Student: The target is a TfoX C-terminal domain-containing protein from a Bacteroidales bacterium: MEDDLTEVLNIGKETARKLNEVGIDSFETLVHLGTEQVFKKLKSKDPNTCINLLYSVEGAIEGIKWNQISKERKLELTEFFRNNS

Our starting design, a 92-residue minibinder, is the first reference: SEELRSILRQAEEFAEQVAELLREAPSRSPAEQRRAVERLRESVVELFAVLGKAPDITKEEKQAYRRLLSQQVAALNKQLRRVAAEEARERQ

Structure prediction before any mutation:
Amino acid sequence: MEDDLTEVLNIGKETARKLNEVGIDSFETLVHLGTEQVFKKLKSKDPNTCINLLYSVEGAIEGIKWNQISKERKLELTEFFRNNS
Amino acid sequence: SEELRSILRQAEEFAEQVAELLREAPSRSPAEQRRAVERLRESVVELFAVLGKAPDITKEEKQAYRRLLSQQVAALNKQLRRVAAEEARERQ
């Protein structure tokens, strides 16, 4: 039985649907691509993809709630978001 | 089951390999560090795939093992970013 992304921390039904739309339907694929590449795929499909989605993907990969991402990593992701908005 | 015990053993071995990589990183070149990190990242992706397809694992067990492995992924990704920064400085 394959993974259901809605069972992954920080990933609800709407986020899972968006990931599926860009061909991401398993946790191992999410980890393989990494946060930045996943966000780029989401952004290319939906230009309104927001920074909260970027944090949600990072938290999912790290296995922590998105609001527990370290300050250092959040700054890196915020800079990434600004450069890819 | 024997499949579950094998997954547990592999996850524990992976965690030990990550700890060793991080302990040895100061004595290695950036290129050596990158190769080691990328090898372990490939291994963990395969572990997640095995975990996702495991027939005799409960949702609770899957979530627990995913969390354990994700902590190691976070450490590897952090190390990879450090190596990338060091490589960029070496090119200046």

Where do they meet?

Tutor: On a mostly helical surface, where target F27 and V31 offer nonpolar contact among the acidic D3, E7, E28 and E62. The binder's second helix lays V45, F48 and A49 against the target stretch from F27 to H32. Its third helix runs from target D3 and E7 across to R73 and E76. All the structures and binding changes here are computational predictions, not measurements.

Student: Take S6A/R67L. Binder S6 has no steady contact, and R67 grazes target G63. Can this design out-bind the reference?

Tutor: No, the prediction is a tie. L67 packs against target G63 and A6 stays uninvolved, so the extra packing seems worth little.

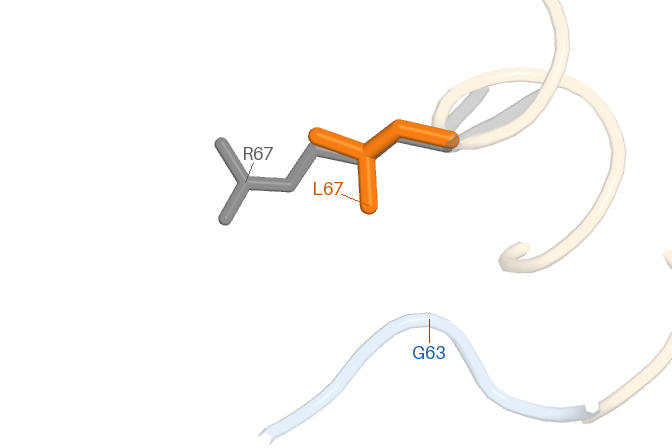
R67L beside target G63, with the old side chain gray, the new one orange and target residues blue. Throughout, dashed lines are the polar contacts of just the one model drawn; the text goes by what most predictions agree on, which may be fewer bonds.

Student: In A49V/K53I/R66K/R67K, A49 packs on target E28, K53 and R67 brush target M1 and G63, and R66 pairs with target D3 while leaning on F27. Would dropping it mean missing a better binder?

Tutor: No, predicted binding declines sharply, and no reliable pose emerges. Valine may crowd position 49, or lysine may replace R66 poorly, but the mutations can't be separated.

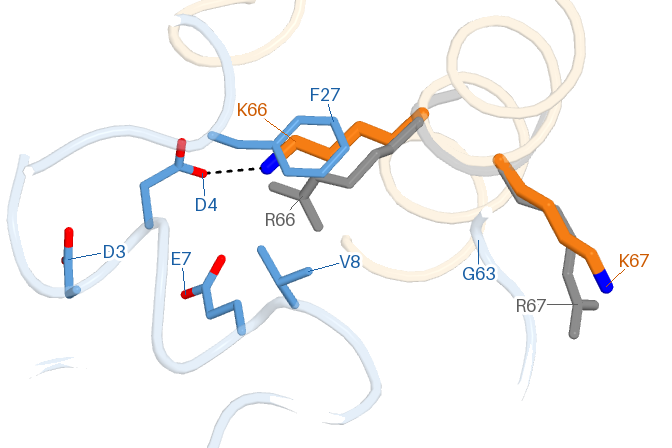
R66K and R67K with target D3, D4, E7, V8, F27 and G63.

Student: A49 rests on target E28, and G52 skims the target's first residues. Does A49G/G52H favour or disfavour binding?

Tutor: It strongly disfavours it in the model. H52 packs on target D4, but G49 hardly reaches E28, and binder K62 and R66 lose their salt bridges to target D3. Those losses probably outweigh the gain.

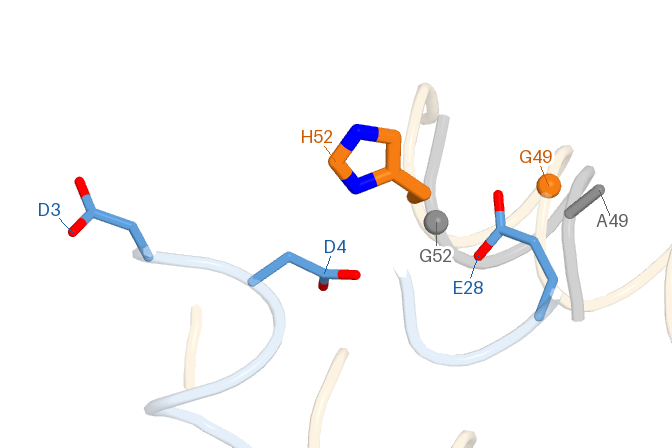
G52H and A49G with target D3, D4 and E28.

Student: K53 grazes target M1, and R66 engages target D3 and F27. If I introduce K53W/R66V, does binding go down?

Tutor: Yes, the predicted drop is large, with no dependable pose. Valine lacks arginine's charge and reach, a plausible cause, though the bulky tryptophan could contribute.

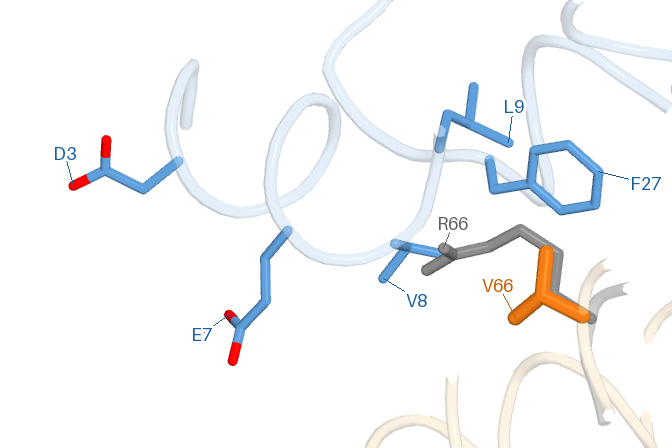
R66V with target D3, E7, V8, L9 and F27.

Student: G52 and K53 both lightly touch the start of the target chain. Can G52H/K53R beat the reference?

Tutor: No, it is predicted to fall far short. H52 packs and hydrogen-bonds with target D4, binder Q63 gains a hydrogen bond to target E7's backbone, and R53 holds no steady contact. These contacts don't explain the decline.

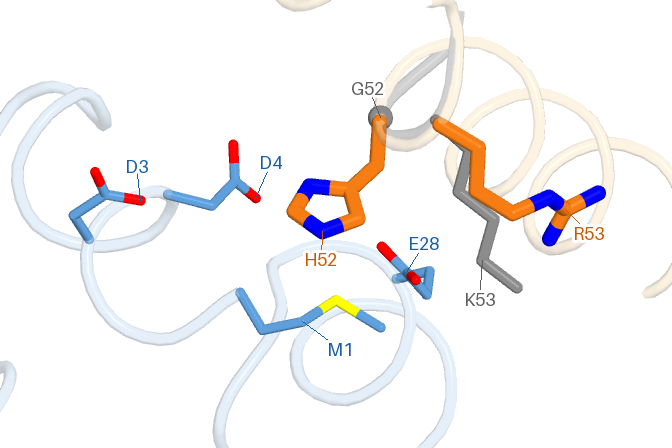
G52H and K53R with target M1, D3, D4 and E28.

Student: A49 packs on target E28. R81 bridges to target E76 and lies against the like-charged R73. Would I lose a better binder by skipping A49K/R81Q?

Tutor: No, modelled binding is far worse and the pose is uncertain. Glutamine can't form that salt bridge, and lysine may be too large at 49.

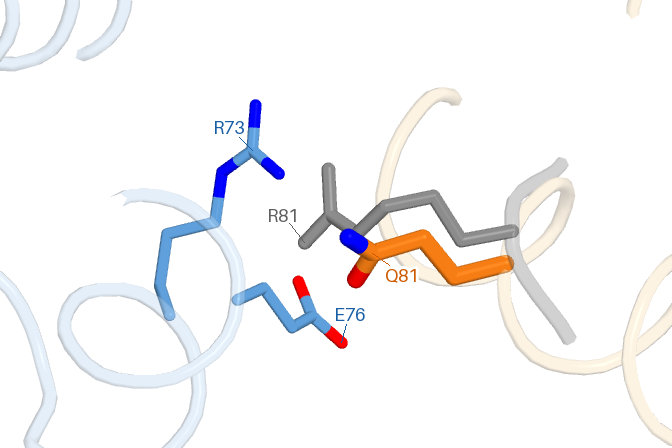
R81Q, laid onto the reference's pose, with target R73 and E76.

Student: How does E16R/A49G/G52K/R67L affect binding? E16 has no steady contact, A49 sits on target E28, G52 skims target M1 to D3, and R67 grazes target G63.

Tutor: The model strongly disfavours it. L67 packs on target G63 and binder R41 gains a hydrogen bond to target H32's backbone, but G49 and K52 only brush E28. Binder K62 and R66 again lose target D3, which may be the greater cost.

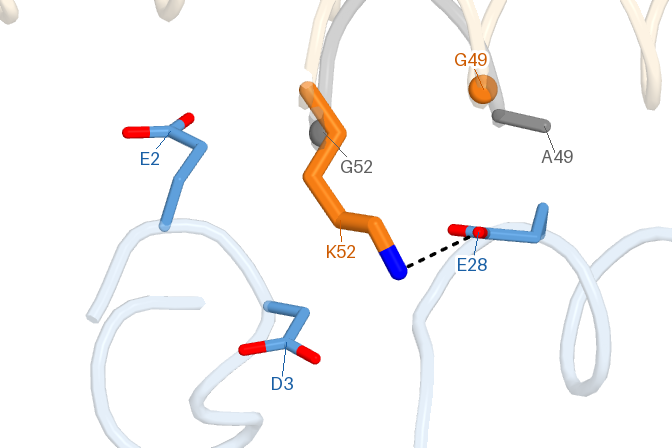
G52K and A49G with target E2, D3 and E28.

Student: S43 has no steady contact, while S70 hydrogen-bonds to target I61's backbone and packs on E62. Does S43R/S70Q lower binding?

Tutor: No, predicted binding goes up, and this becomes the reference. Q70 packs against target F27, E62 and G63 and hydrogen-bonds to the backbone of A60. R43 finds no partner, so the likelier contributor is glutamine, which reaches further while staying polar.

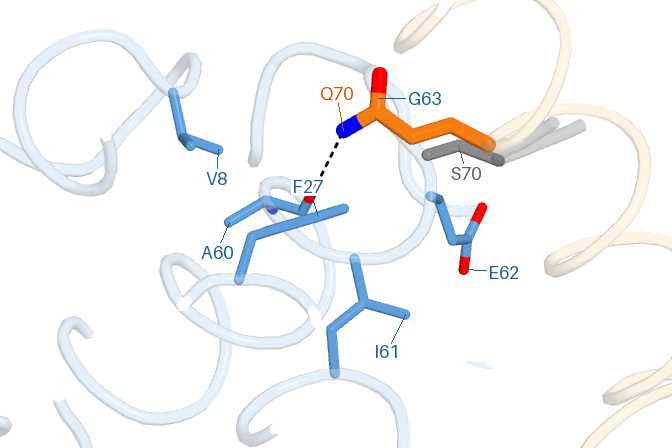
S70Q with target V8, F27, A60, I61, E62 and G63.

Student: K59 packs on target E7, and R81 meets target R73 and E76. Can K59R/R81K outdo the new reference?

Tutor: No, it falls well short in the prediction. R59 bridges to target E7 and K81 to E72 and E76, but the packing on R73 goes, as does binder A74's on target E62. Perhaps the helix's fit matters more than added charge pairs.

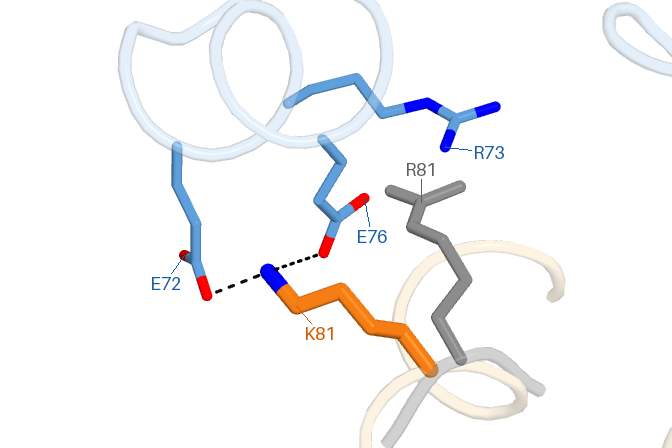
R81K with target E72, R73 and E76.

Student: In E3Q/S27R/A64V/Q70S, only Q70 has steady contacts, with target F27, A60, E62 and G63. Would discarding this design cost me a better binder?

Tutor: No, binding is expected to decline. S70 returns to target I61 and E62, and the other new residues stay uninvolved. That supports glutamine's value at 70 without isolating it.

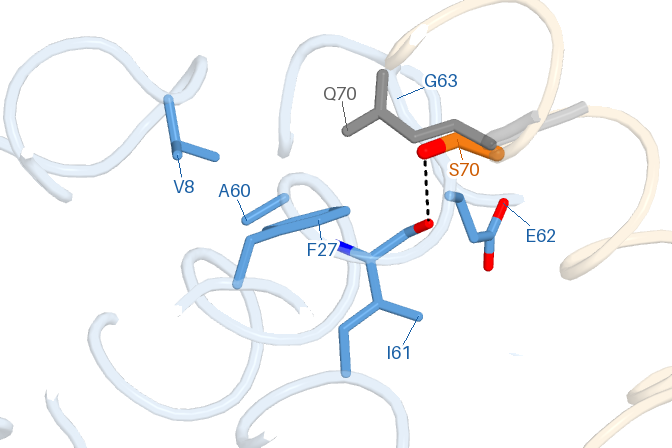
Q70S with target V8, F27, A60, I61, E62 and G63.

Student: Neither E46 nor R82 steadily touches the target. Does E46S/R82Q help or hinder binding?

Tutor: Neither, by the prediction, so the reference stands. The replacements make no steady contact either, which probably explains it.

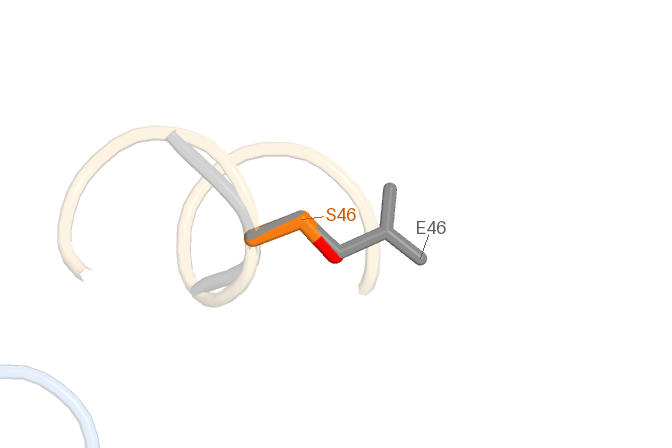
E46S, with no target residue close enough to draw.

Student: V45 packs on target E28 and H32, and Q63 grazes target E7. Does binding fall with V45E/Q63H?

Tutor: Yes, steeply in the model. E45 packs and hydrogen-bonds with target H32 but loses the packing on E28, while H63 still just grazes E7. An acid so near target E28 is probably unwelcome.

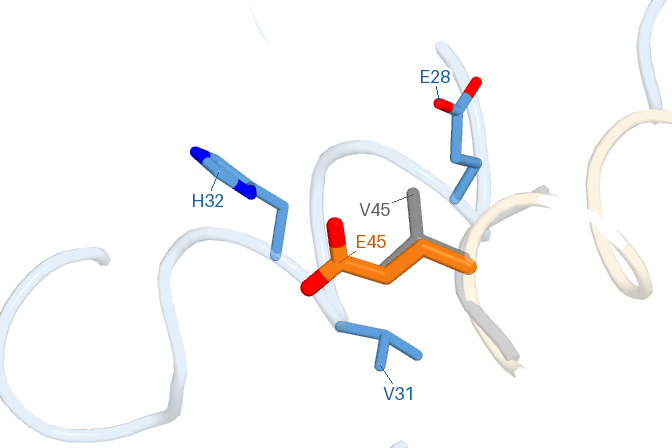
V45E with target E28, V31 and H32.

Student: A49 lies on target E28, and loop residue I57 has no steady contact. Can A49G/I57V bind better than the reference?

Tutor: No, it is predicted to bind worse. G49 scarcely meets target E28, and V57 stays uninvolved. Losing alanine's methyl group may cost packing that nothing here replaces.

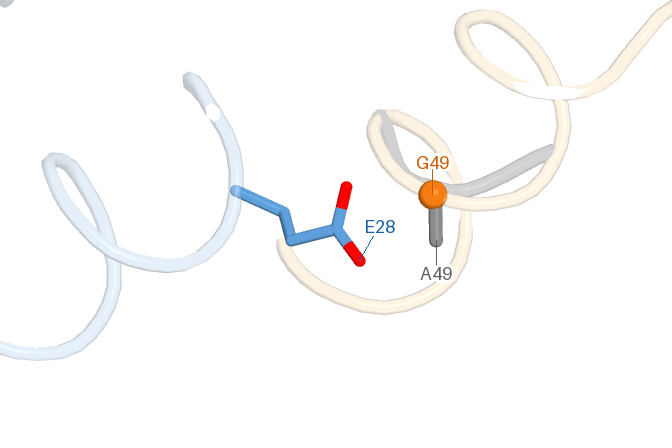
A49G with target E28.

Student: V44 just reaches target V31, and K59 packs on target E7. If I leave out V44Y/K59R, am I missing an improvement?

Tutor: No, computed binding is much worse, without a trustworthy pose. Tyrosine may not fit beside target V31, but K59R has featured in a steep decline before, so either could be responsible.

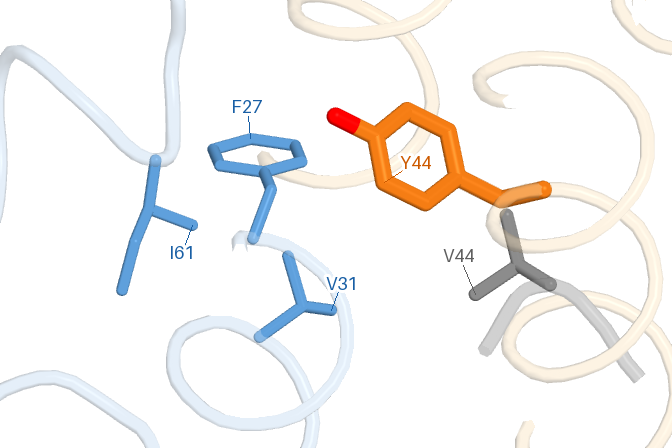
V44Y with target F27, V31 and I61.

Student: L47 and R67 have no steady target contact in this reference. Is L47Q/R67G favourable or unfavourable?

Tutor: Favourable in the prediction, and it becomes the reference. Neither Q47 nor G67 makes a steady contact, so the contacts leave this gain unexplained.

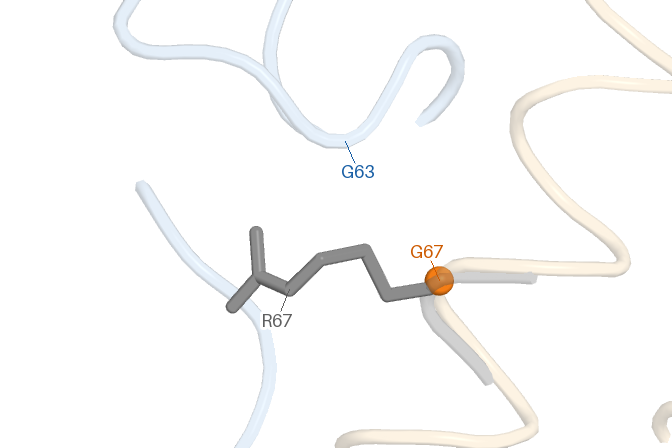
R67G with target G63.

Student: R41 hydrogen-bonds to target V31's backbone, and R81 meets target R73 and E76. Does R41S/R81Y reduce binding?

Tutor: Yes, predicted binding drops heavily, and no convincing pose appears. Serine is probably too short for that backbone contact, and tyrosine has no charge to offer target E76.

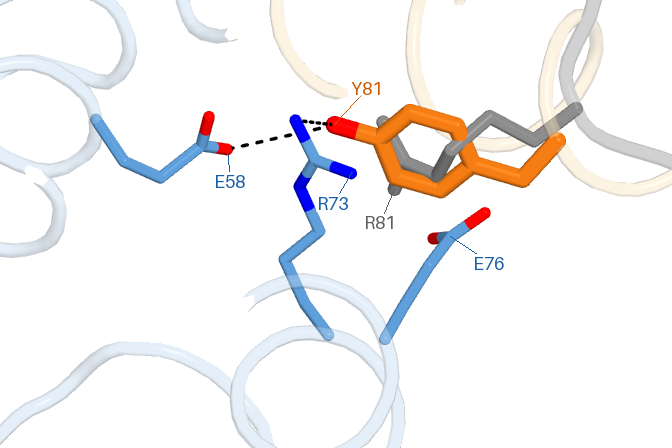
R81Y with target E58, R73 and E76.

Student: K62 now hydrogen-bonds to target E2's backbone, and R81 still pairs with target E76. Can K62A/R81Q out-bind the reference?

Tutor: No, the model puts it far behind and can't place it reliably. Removing positive charges that face an acidic surface is a likely reason.

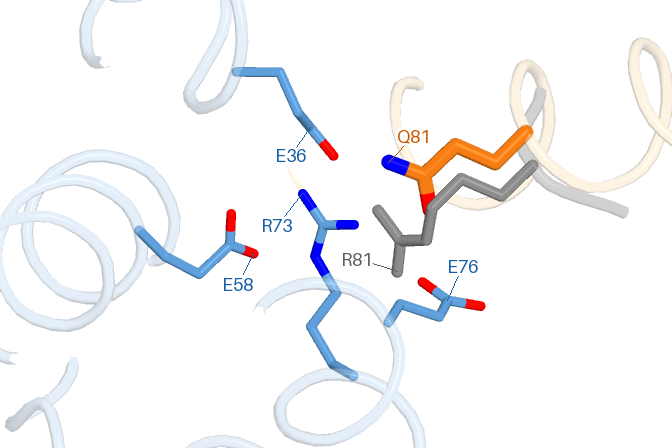
R81Q with target E36, E58, R73 and E76.

Student: In A49G/G52H/K53R/Q63N, A49 packs on target E28, G52 brushes target E2 and D3, K53 brushes E2, and Q63 has no steady contact. Would dropping it mean missing a better binder?

Tutor: Yes, keep it; it is predicted to bind better and becomes the reference. G49's backbone hydrogen-bonds to target E28, H52 packs on D4, R53 grazes E28, and N63 stays uninvolved. Binder R41 also gains target H32's backbone. Glycine may let the helix settle closer here. Yet A49G/G52H and G52H/K53R fared badly on the starting design, so the benefit seems to depend on the combination or the background.

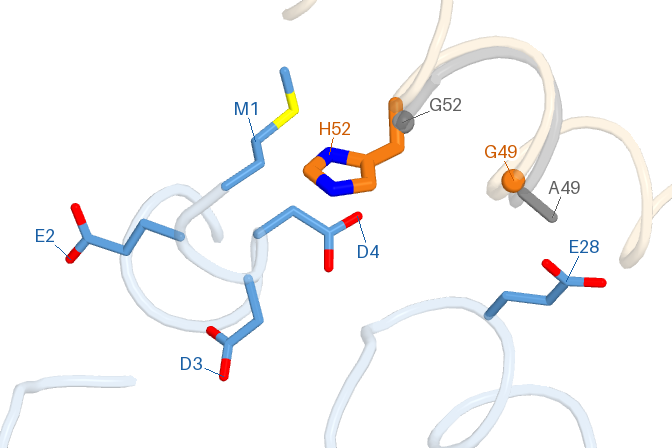
G52H and A49G with target M1, E2, D3, D4 and E28.

Student: R41 holds the backbone of target V31 and H32, F48 packs on target F27, E28 and V31, H52 meets target D4, and Q70 spans target F27, A60, E62 and G63. Does R41N/F48W/H52E/Q70L favour binding?

Tutor: No, it is strongly disfavoured in the prediction, and the binder sits differently. N41 moves to target L9 and N10, W48 to E62 and I64, E52 to target S70, and L70 to I61. Replacing so many contacting residues together probably undoes the original fit.

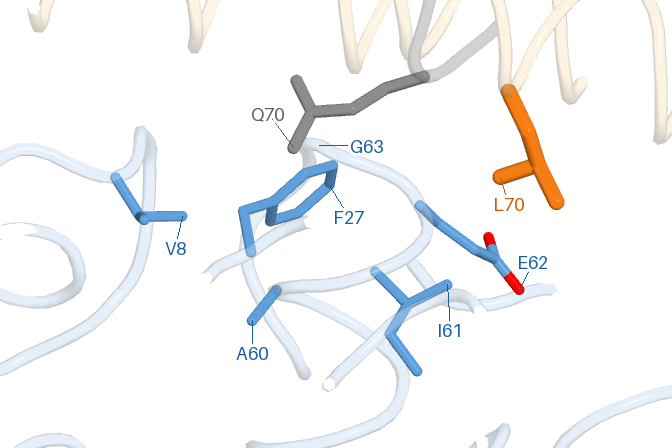
Q70L with target V8, F27, A60, I61, E62 and G63.

Student: Which design is best overall?

Tutor: The one carrying S43R/S70Q, L47Q/R67G and A49G/G52H/K53R/Q63N. It has a confidently modelled interface and is predicted to bind far better than the start: SEELRSILRQAEEFAEQVAELLREAPSRSPAEQRRAVERLRERVVEQFGVLHRAPDITKEEKNAYRGLLQQQVAALNKQLRRVAAEEARERQ

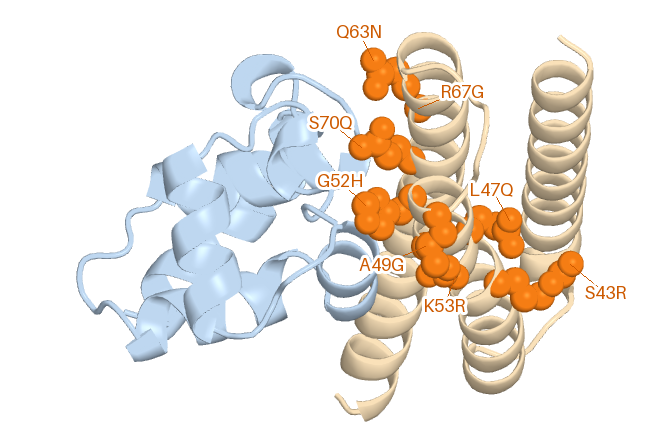
The final complex, with the target pale blue, the binder pale orange and side chains that differ from the start as orange spheres.

Student: So what does this target want from a binder?

Tutor: The predictions favour a nonpolar centre, with binder F48 and V73 on target V31, F48 also on F27, V45 against E28 and H32, and A74 on E62. Beside it they favour a long, neutral polar side chain at 70, where glutamine both packs and reaches the target's backbone.

Around that centre they favour long, positive side chains. Binder R41 holds the backbone of target V31 and H32, K62 and R66 end up paired with target E7, and R81 pairs with target E76. Every design replacing R41, K62, R66 or R81 does far worse, even with lysine for arginine, though always alongside other mutations.

Position 49 seems to need a small residue, and glycine there with histidine at 52 is favoured only in the final combination. The predictions argue against bulk at 44 or 49, an acid at 45, and giving up charge pairs with the target's acidic N-terminal region without replacing them.